Target, UPF0342 protein ASD40_18825 from Bacillales (possibly one domain of it): MNVHDKAYELAKAIKESSEYKDMKECRSIINGDASSKSLLEDFRNRQNELQQKMAGGEMPTQEDMDKLQKRYEELALNPRINQLFDAERRLSIMLEDVQRIIAEPLEAMLK
Starting binder, a 79-residue miniprotein: MSDEELIIINGFYFMLRLVMLLAAKVMSKGDKGDKKKLKKLLKFAKRLRKIIDNEPSENAEEIYREMRDEFEELIKEIQ

Backbone model:
Amino acid sequence: MNVHDKAYELAKAIKESSEYKDMKECRSIINGDASSKSLLEDFRNRQNELQQKMAGGEMPTQEDMDKLQKRYEELALNPRINQLFDAERRLSIMLEDVQRIIAEPLEAMLK
Amino acid sequence: MSDEELIIINGFYFMLRLVMLLAAKVMSKGDKGDKKKLKKLLKFAKRLRKIIDNEPSENAEEIYREMRDEFEELIKEIQ
């Protein structure tokens, strides 16, 4: 059994996971709801503005972060957006765990 | 998990994402004082991750507000 065969099995397992399926469903629901889609797009634009500020060499201010956090909290009161945020969190954590497992053999070698 | 509990745990996770974004920026600048700033940010991130992994308790909203205030002060410190 080689590494590439196992990598394909992993990719299949990710696609079959509840985390992946929930994410796809949440995105589909939001794309079908103009109000929720518009709110989420505005929020994504504000995140991008902050990231562009940082790419230009600036550190975010306390005000920048507070505004973004408060906006996030407001959006989370929308049930469809909250479900998306939950799906994003769960999928991100699962993928972080997978990446850590994959990286462990190399990290062990370099100790 | 109830809708209220999900709102709070997702709020902790978003804060964690912001902390990690700041940590990456501090690391990329490479200034002499940045090791201390990075250490504080990563300690704060560890606290957030532990809460997320253990799922919020009954006083989770109070803890969230306290950490939110602490995060605001941390940002001012690293400016």

The binder meets the target mainly on helices, with a loop at G57 to T61. The site mixes greasy and aromatic residues (F43, M54, M59, M65, Y72, I93) with charged ones: acidic D66, E73, D86 and E96, and basic R89. The binder's first helix covers much of this surface. Its third helix reaches Q62, D66, Q69 and E73, and R49 on its second helix pairs with E96.

All structures here, and all effects on binding, are computed estimates that no experiment has yet tested. Each candidate is compared with the running best, which at first is the starting binder.

### Candidate 1: L6H/I9R

Both mutations sat early in the binder's first helix. L6 made only light contact with the target's N82, D86 and R89, while I9 packed against R89.

The pair was inferior by the score, and the starting binder remained the running best. The model gave no dependable placement for H6 or R9, so there are no new contacts to read. One plausible cost is that R9 brings a positive charge towards R89, which is also positive.

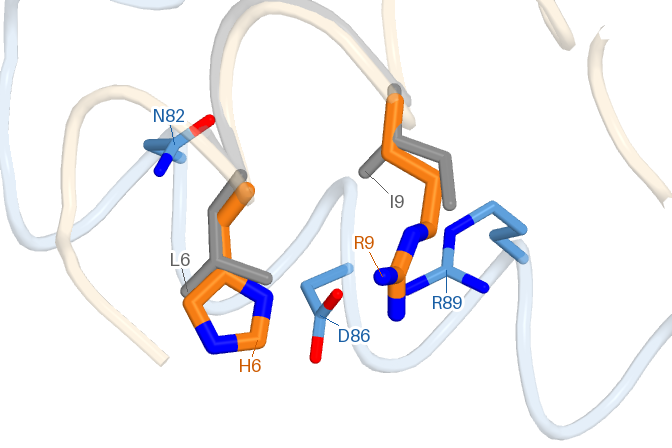
Binder mutations L6H and I9R near target residues N82, D86 and R89, with the old side chains in gray, the new ones in orange and the target in blue. Throughout, dashed lines are the polar contacts of just the one model drawn; the description keeps to bonds found in a majority of the models.

### Candidate 2: I7V

This single mutation trimmed a side chain on the first helix. I7 packed on the target's A76, a small residue.

Predicted binding was about unchanged, and the running best stayed as it was. V7 touched A76 and N82 only lightly. Valine is still greasy and only slightly smaller than isoleucine, which probably explains why so little changed.

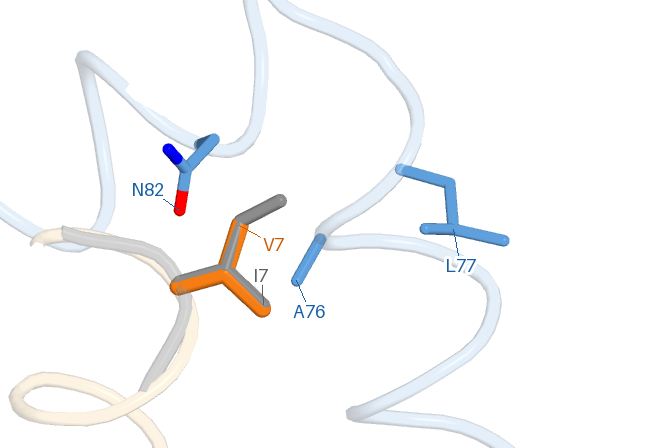
Binder mutation I7V near target residues A76, L77 and N82.

### Candidate 3: F14W/L22F

Two greasy positions on the first helix received larger aromatic side chains. F14 lay among the target's F43, L68, Q69 and Y72, and L22 packed on P60 and M65.

By the model, this candidate was less likely to bind, and it was not carried forward. Neither new side chain had a reliable position. Extra bulk may have been hard to fit where phenylalanine and leucine already packed, but the pair does not show which mutation mattered more.

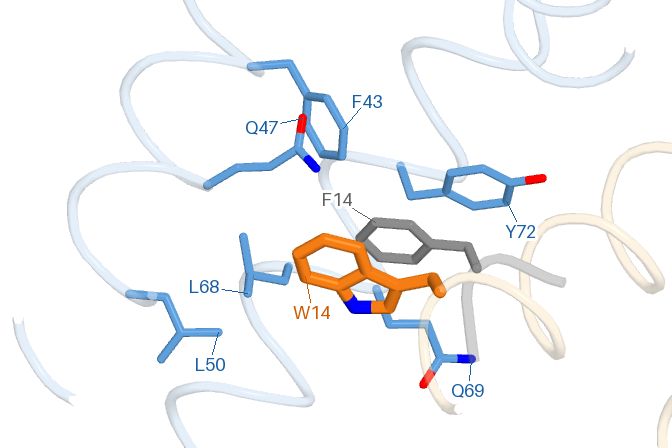
Binder mutation F14W near target residues F43, Q47, L50, L68, Q69 and Y72.

### Candidate 4: Y13E/R49F

Here the mutations fell on two helices facing the same part of the target. Y13, on the first, packed on R89, S92 and I93 and hydrogen-bonded to E96. R49, on the second, formed a salt bridge with E96.

Predicted binding was weaker, so the starting binder was kept. The interface could not be placed with confidence. The likely problem is charge: near the target's acidic E96, the pair added a negative residue and removed a positive one.

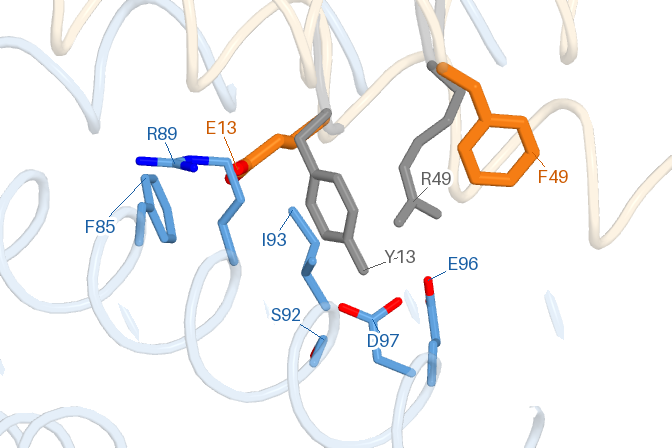
Binder mutations Y13E and R49F, laid onto the earlier design's pose, near target residues F85, R89, S92, I93, E96 and D97.

### Candidate 5: I9L/F14A

Two first-helix residues changed together. I9 packed on the target's R89, and F14 filled the space among F43, L68, Q69 and Y72.

The result was far inferior by the score, and the running best did not change. No trustworthy pose emerged for either residue. I9L is a mild swap, whereas F14A removes a whole aromatic ring, so the lost ring is the likelier cause, though the pair cannot prove it.

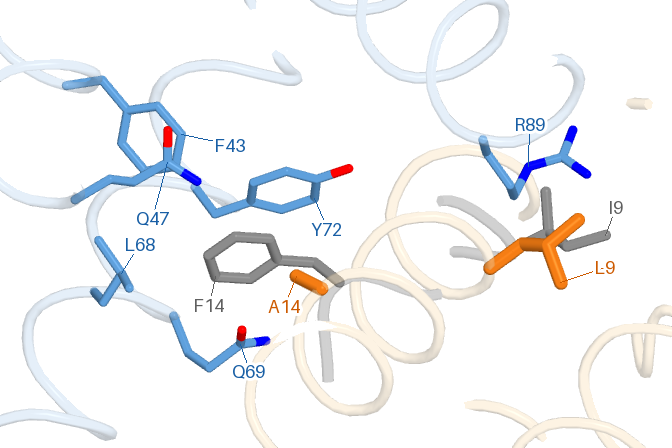
Binder mutations F14A and I9L near target residues F43, Q47, L68, Q69, Y72 and R89.

### Candidate 6: N10Q/L22N

N10 was among the busiest residues on the first helix. Its side chain hydrogen-bonded to the target's N82 and R89 and packed on F85 and D86, while its backbone hydrogen-bonded to Y72. Further along, L22 packed on P60 and M65.

The model rated this candidate much less likely to bind, and the starting binder stayed in place. The new residues had no settled position. Placing polar N22 against greasy M65 and P60 is a probable cost, and the longer Q10 may also have upset N10's contacts.

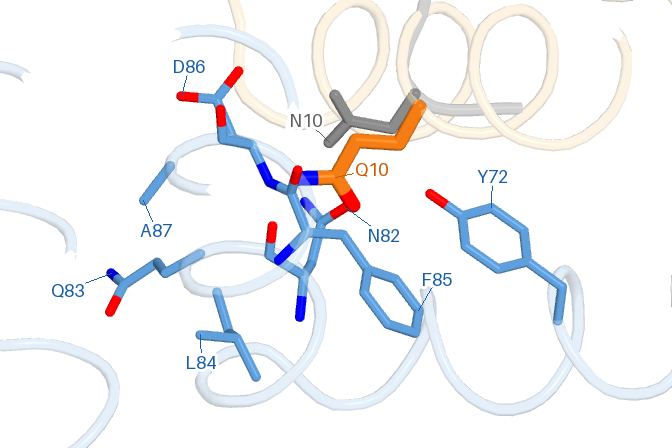
Binder mutation N10Q, laid onto the earlier design's pose, near target residues Y72, N82, Q83, L84, F85, D86 and A87.

### Candidate 7: K25F

This mutation stood alone, towards the far end of the first helix. The side chain of K25 hydrogen-bonded to the backbone of the target's M54 and packed on M54, G57 and M59.

Predicted binding was far stronger, and K25F became the running best. F25 gave up the hydrogen bond but packed on M54, G57, E58 and M59. N10 also gained packing on Y72 and a side-chain hydrogen bond to the backbone of N82. A greasy aromatic ring probably suits the two methionines better than a charged lysine does.

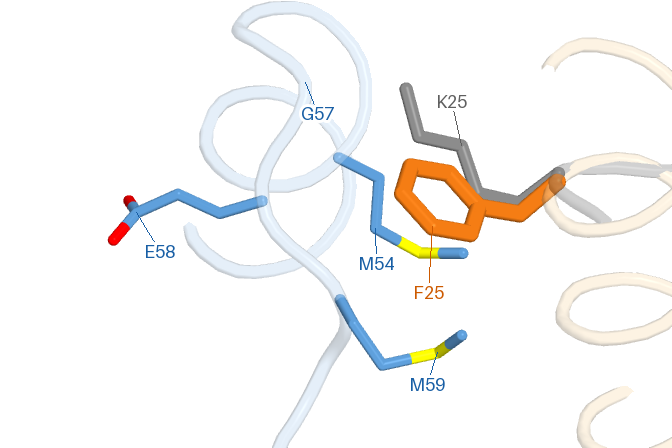
Binder mutation K25F near target residues M54, G57, E58 and M59.

### Candidate 8: L18I/R49Q

Built on K25F, this pair joined a subtle change of shape to a loss of charge. L18, on the first helix, packed on the target's M65 and Q69. R49, on the second, held its salt bridge with E96.

By the score it was far inferior, and K25F remained the running best. I18 kept M65 but lost Q69, and Q49 had no lasting contact with the target. N10 also lost its packing on Y72 and its bond to the backbone of N82. Losing the positive charge opposite E96 is a likely contributor, but L18I cannot be cleared.

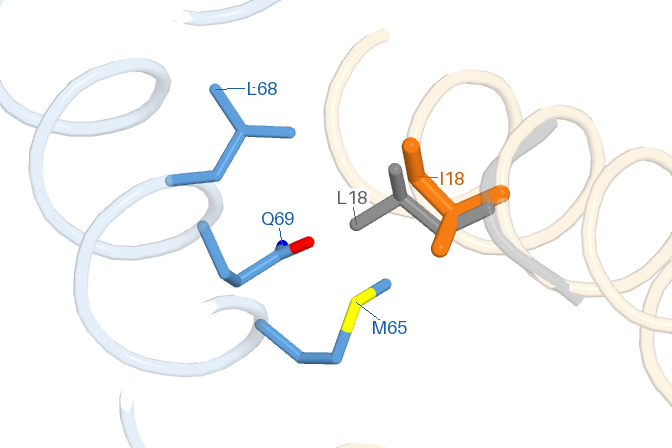
Binder mutation L18I near target residues M65, L68 and Q69.

### Candidate 9: L18I/I75A

L18I appeared again, now with a mutation on the third helix. L18 packed on the target's M65 and Q69, and I75 packed on Q62 and M65.

Predicted binding was weaker, and the running best stood. I18 again kept only M65, while A75 kept Q62 but lost M65. Small gains appeared elsewhere, including F71 packing on M65. The smaller alanine probably left M65 less well covered.

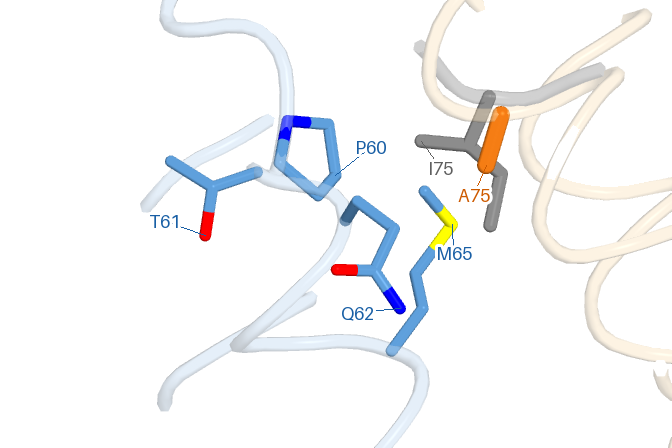
Binder mutation I75A near target residues P60, T61, Q62 and M65.

### Candidate 10: Q79S

The binder's last residue was changed alone. The side chain of Q79 hydrogen-bonded to the backbone of the target's P60.

The score barely moved, and K25F stayed the running best. S79 made no steady contact, while L22 and I78 both gained packing on M59. Those contacts may have offset the lost bond.

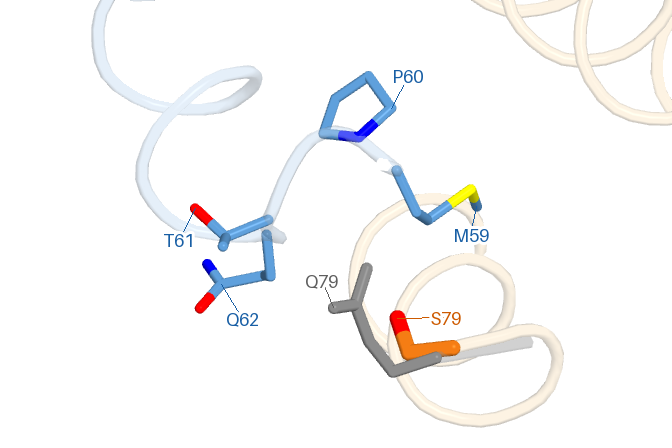
Binder mutation Q79S near target residues M59, P60, T61 and Q62.

### Candidate 11: L22F/F71M

This pair altered greasy residues on the first and third helices. L22 packed on the target's P60 and M65, and F71 lightly touched M65 and Q69.

The model judged it far less likely to bind, so neither mutation was kept. F22 packed on M59 and P60 but lost M65, and M71 made only slight contact with Q69. The salt bridge from R68 to D66 also disappeared, although F25 and Q79 gained contacts. Weaker cover of M65 may have contributed, but the contacts do not account for so large a drop.

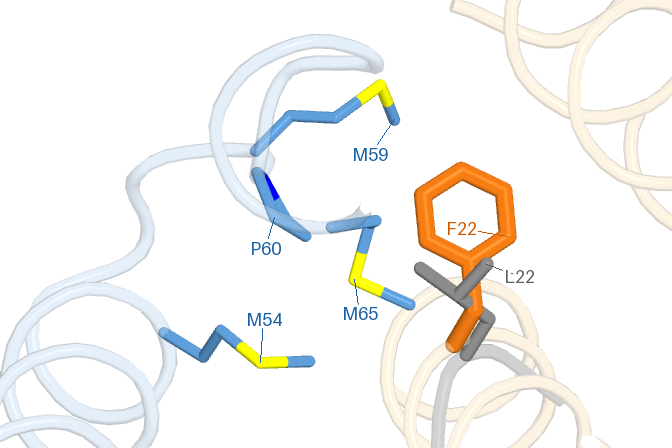
Binder mutation L22F near target residues M54, M59, P60 and M65.

### Candidate 12: D3S/Y13F

Both mutations lay on the first helix. D3 grazed the target's N82 and Q83. Y13 packed on R89, S92 and I93 and hydrogen-bonded to E96, a bond that phenylalanine cannot make.

Predicted binding was essentially level, and the running best was retained. S3 still brushed N82, and F13 kept all of Y13's packing while losing the bond to E96. The aromatic ring probably matters more here than the hydroxyl group.

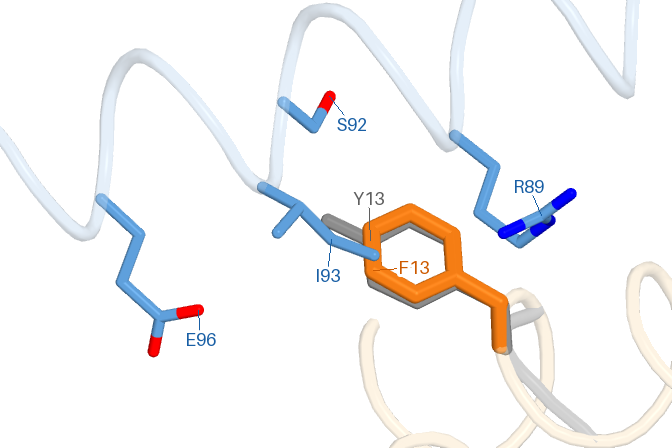
Binder mutation Y13F near target residues R89, S92, I93 and E96.

### Candidate 13: V26M/R68E

V26, on the first helix, only just reached the target's M59. On the third helix, R68 formed salt bridges with D66 and E73 and packed on Q69.

This candidate was inferior by the score and was set aside. M26 had no stable contact. E68 hydrogen-bonded to Q69 and packed on it, but its negative charge now sat close to that of E73. Reversing the charge beside two acids is the likely fault.

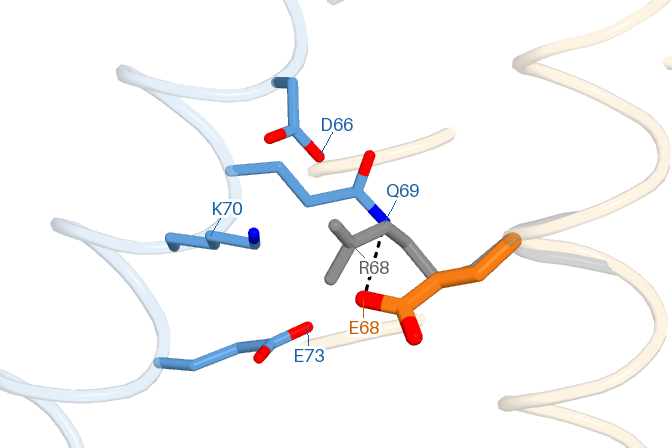
Binder mutation R68E near target residues D66, Q69, K70 and E73.

### Candidate 14: L6F/R68L

L6, on the first helix, packed on the target's D86. R68, on the third, still held its salt bridges with D66 and E73 and its packing on Q69.

Predicted binding was much weaker, leaving K25F as the running best. F6 kept its contact with D86, and L68 kept Q69 but had no charge to offer D66 or E73. The side chain of N10 also lost its bond to the backbone of N82. The missing salt bridges are the most visible loss.

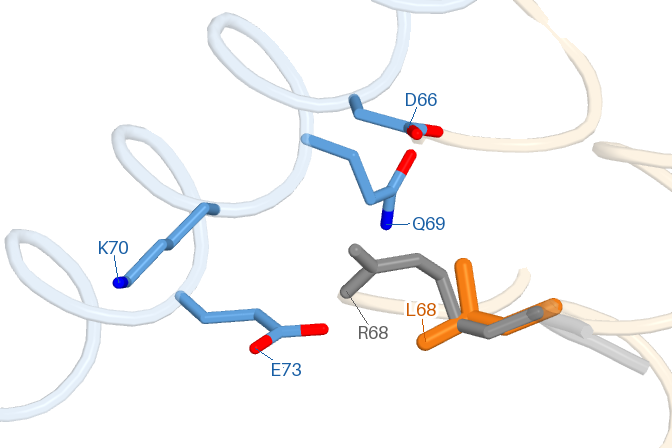
Binder mutation R68L near target residues D66, Q69, K70 and E73.

### Candidate 15: Y13Q/E72S

Y13 packed on the target's R89, S92 and I93 and hydrogen-bonded to E96. On the third helix, E72 hydrogen-bonded to Q62 and packed on it.

By the model, the pair was less likely to bind, and it was not adopted. Q13 packed only on R89. S72 hydrogen-bonded to Q62 and D66, but elsewhere N10 lost contacts with Y72 and N82, and R68 lost its salt bridge with D66. Losing the aromatic ring at position 13 is a reasonable explanation, with E72S as a possible partner in it.

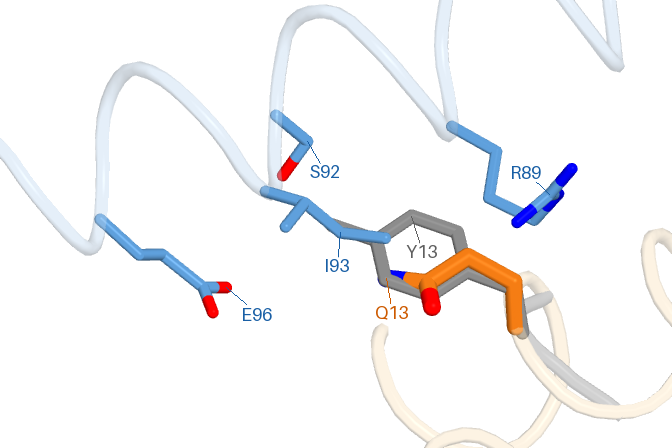
Binder mutation Y13Q near target residues R89, S92, I93 and E96.

### Candidate 16: I7A/K36E

I7 packed on the target's A76. K36, on the second helix, had no steady contact with the target.

The score was about the same, and the running best did not change. A7 lightly touched A76 and N82, E36 remained out of contact, and the backbone of D3 gained a hydrogen bond to N82. Neither position seems to carry much of the interface, which may be why the change was tolerated.

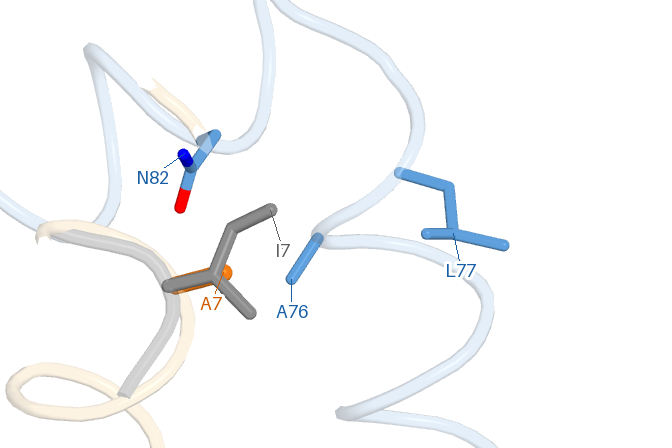
Binder mutation I7A near target residues A76, L77 and N82.

### Candidate 17: I9E/R68D

I9 packed on the target's R89, and R68 made salt bridges with D66 and E73 while packing on Q69. Both positions became acidic.

Predicted binding was far weaker, and K25F stayed in place. E9 made only faint contact with R89, despite their opposite charges. D68 hydrogen-bonded to Q69 but sat near E73 with the same charge. That repulsion, with the loss of the salt bridges, probably did much of the harm.

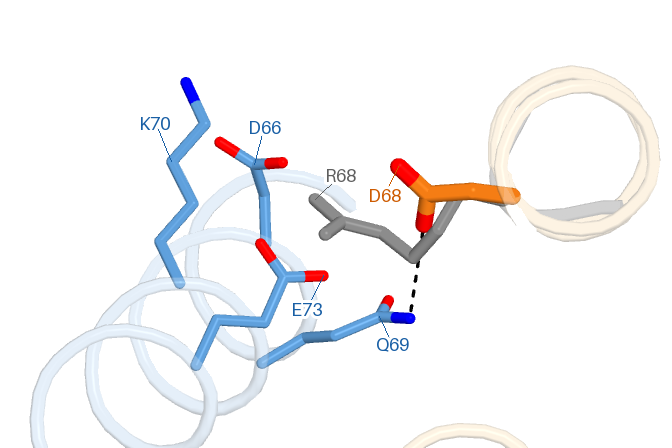
Binder mutation R68D near target residues D66, Q69, K70 and E73.

### Candidate 18: G11S/L16Y

Both mutations were on the first helix, at positions with little role so far. G11 lightly touched the target's Y72, and L16 had no steady contact.

The pair was superior by the score, and both mutations joined K25F in the running best. S11 lightly touched Y72 and E73, while Y16 hydrogen-bonded to E96. That new polar contact may explain the gain, though the two mutations were not separated.

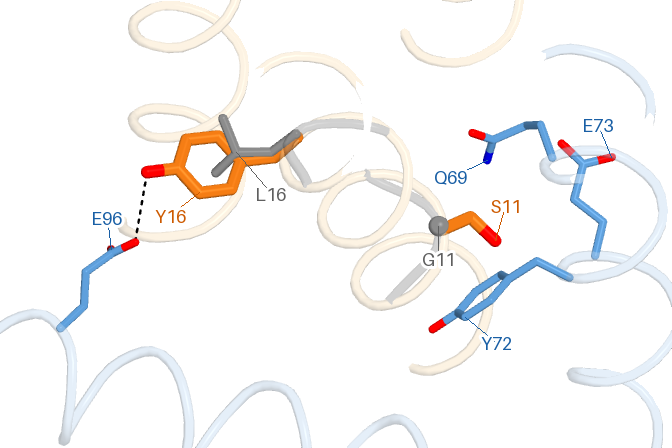
Binder mutations G11S and L16Y near target residues Q69, Y72, E73 and E96.

### Candidate 19: I7A/E72V

I7 again packed on the target's A76. E72 packed on Q62 and, in the starting model, had lain close to D66, which carries the same negative charge.

Predicted binding was stronger, and the pair was carried forward. A7 made light contact with A76 and N82, and V72 kept its packing on Q62. S11 and M15 gained contacts with Y72 and Q69 respectively, while L18 lost M65 and R49 lost a salt bridge with D97. Removing a negative charge near D66 may have helped, but the pair does not isolate that effect.

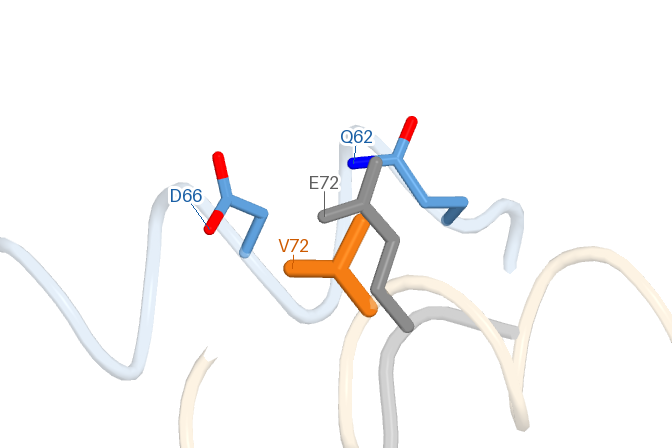
Binder mutation E72V near target residues Q62 and D66.

### The final design

The last candidate was the overall best, and far superior to the starting binder by the score. It carries I7A, G11S, L16Y, K25F and E72V.

Final binder: MSDEELAIINSFYFMYRLVMLLAAFVMSKGDKGDKKKLKKLLKFAKRLRKIIDNEPSENAEEIYREMRDEFVELIKEIQ

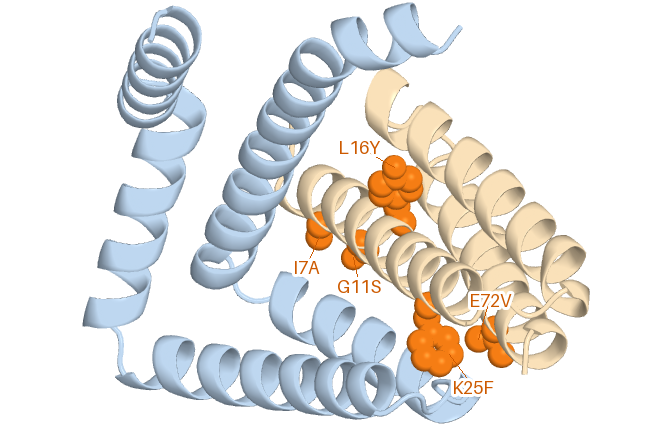
The whole final complex, with the target in pale blue, the binder in pale orange and the side chains that differ from the start as orange spheres.

### What this target wants from a binder

The clearest lesson comes from position 25, which was tested alone. Near M54, G57, E58 and M59, the predictions favor a greasy aromatic side chain over lysine.

The other lessons rest mostly on paired mutations. Position 14 appears to want phenylalanine among F43, L68, Q69 and Y72, since pairs with either a larger or a smaller residue there lost. Position 13 favors an aromatic ring against R89, S92 and I93. Phenylalanine held level there, while pairs containing glutamate or glutamine did worse.

Position 68 calls for a positive charge facing D66 and E73, as every pair that removed it was predicted to bind more weakly. R49, opposite E96, follows the same logic on thinner evidence. N10, with its hydrogen bonds to N82 and R89, and the greasy residues I9, L18, L22 and I75 are also best kept, though none was tested alone.

Some positions are forgiving. I7V and Q79S changed little by themselves, and I7A was level beside K36E. That makes E72V the likelier source of the last gain, but not a proven one. E72S also removed the charge, in a losing pair with Y13Q, so valine at 72 is a lead rather than a rule. The same caution applies to G11S/L16Y, because the bond from Y16 to E96 is not among the steady contacts of the final model.

Overall, the predictions favor greasy and aromatic side chains over the methionines and Y72, and positive charge facing the acidic residues. They advise against acids near D66 and E73, and against polar or poorly fitting replacements where the first helix packs closely.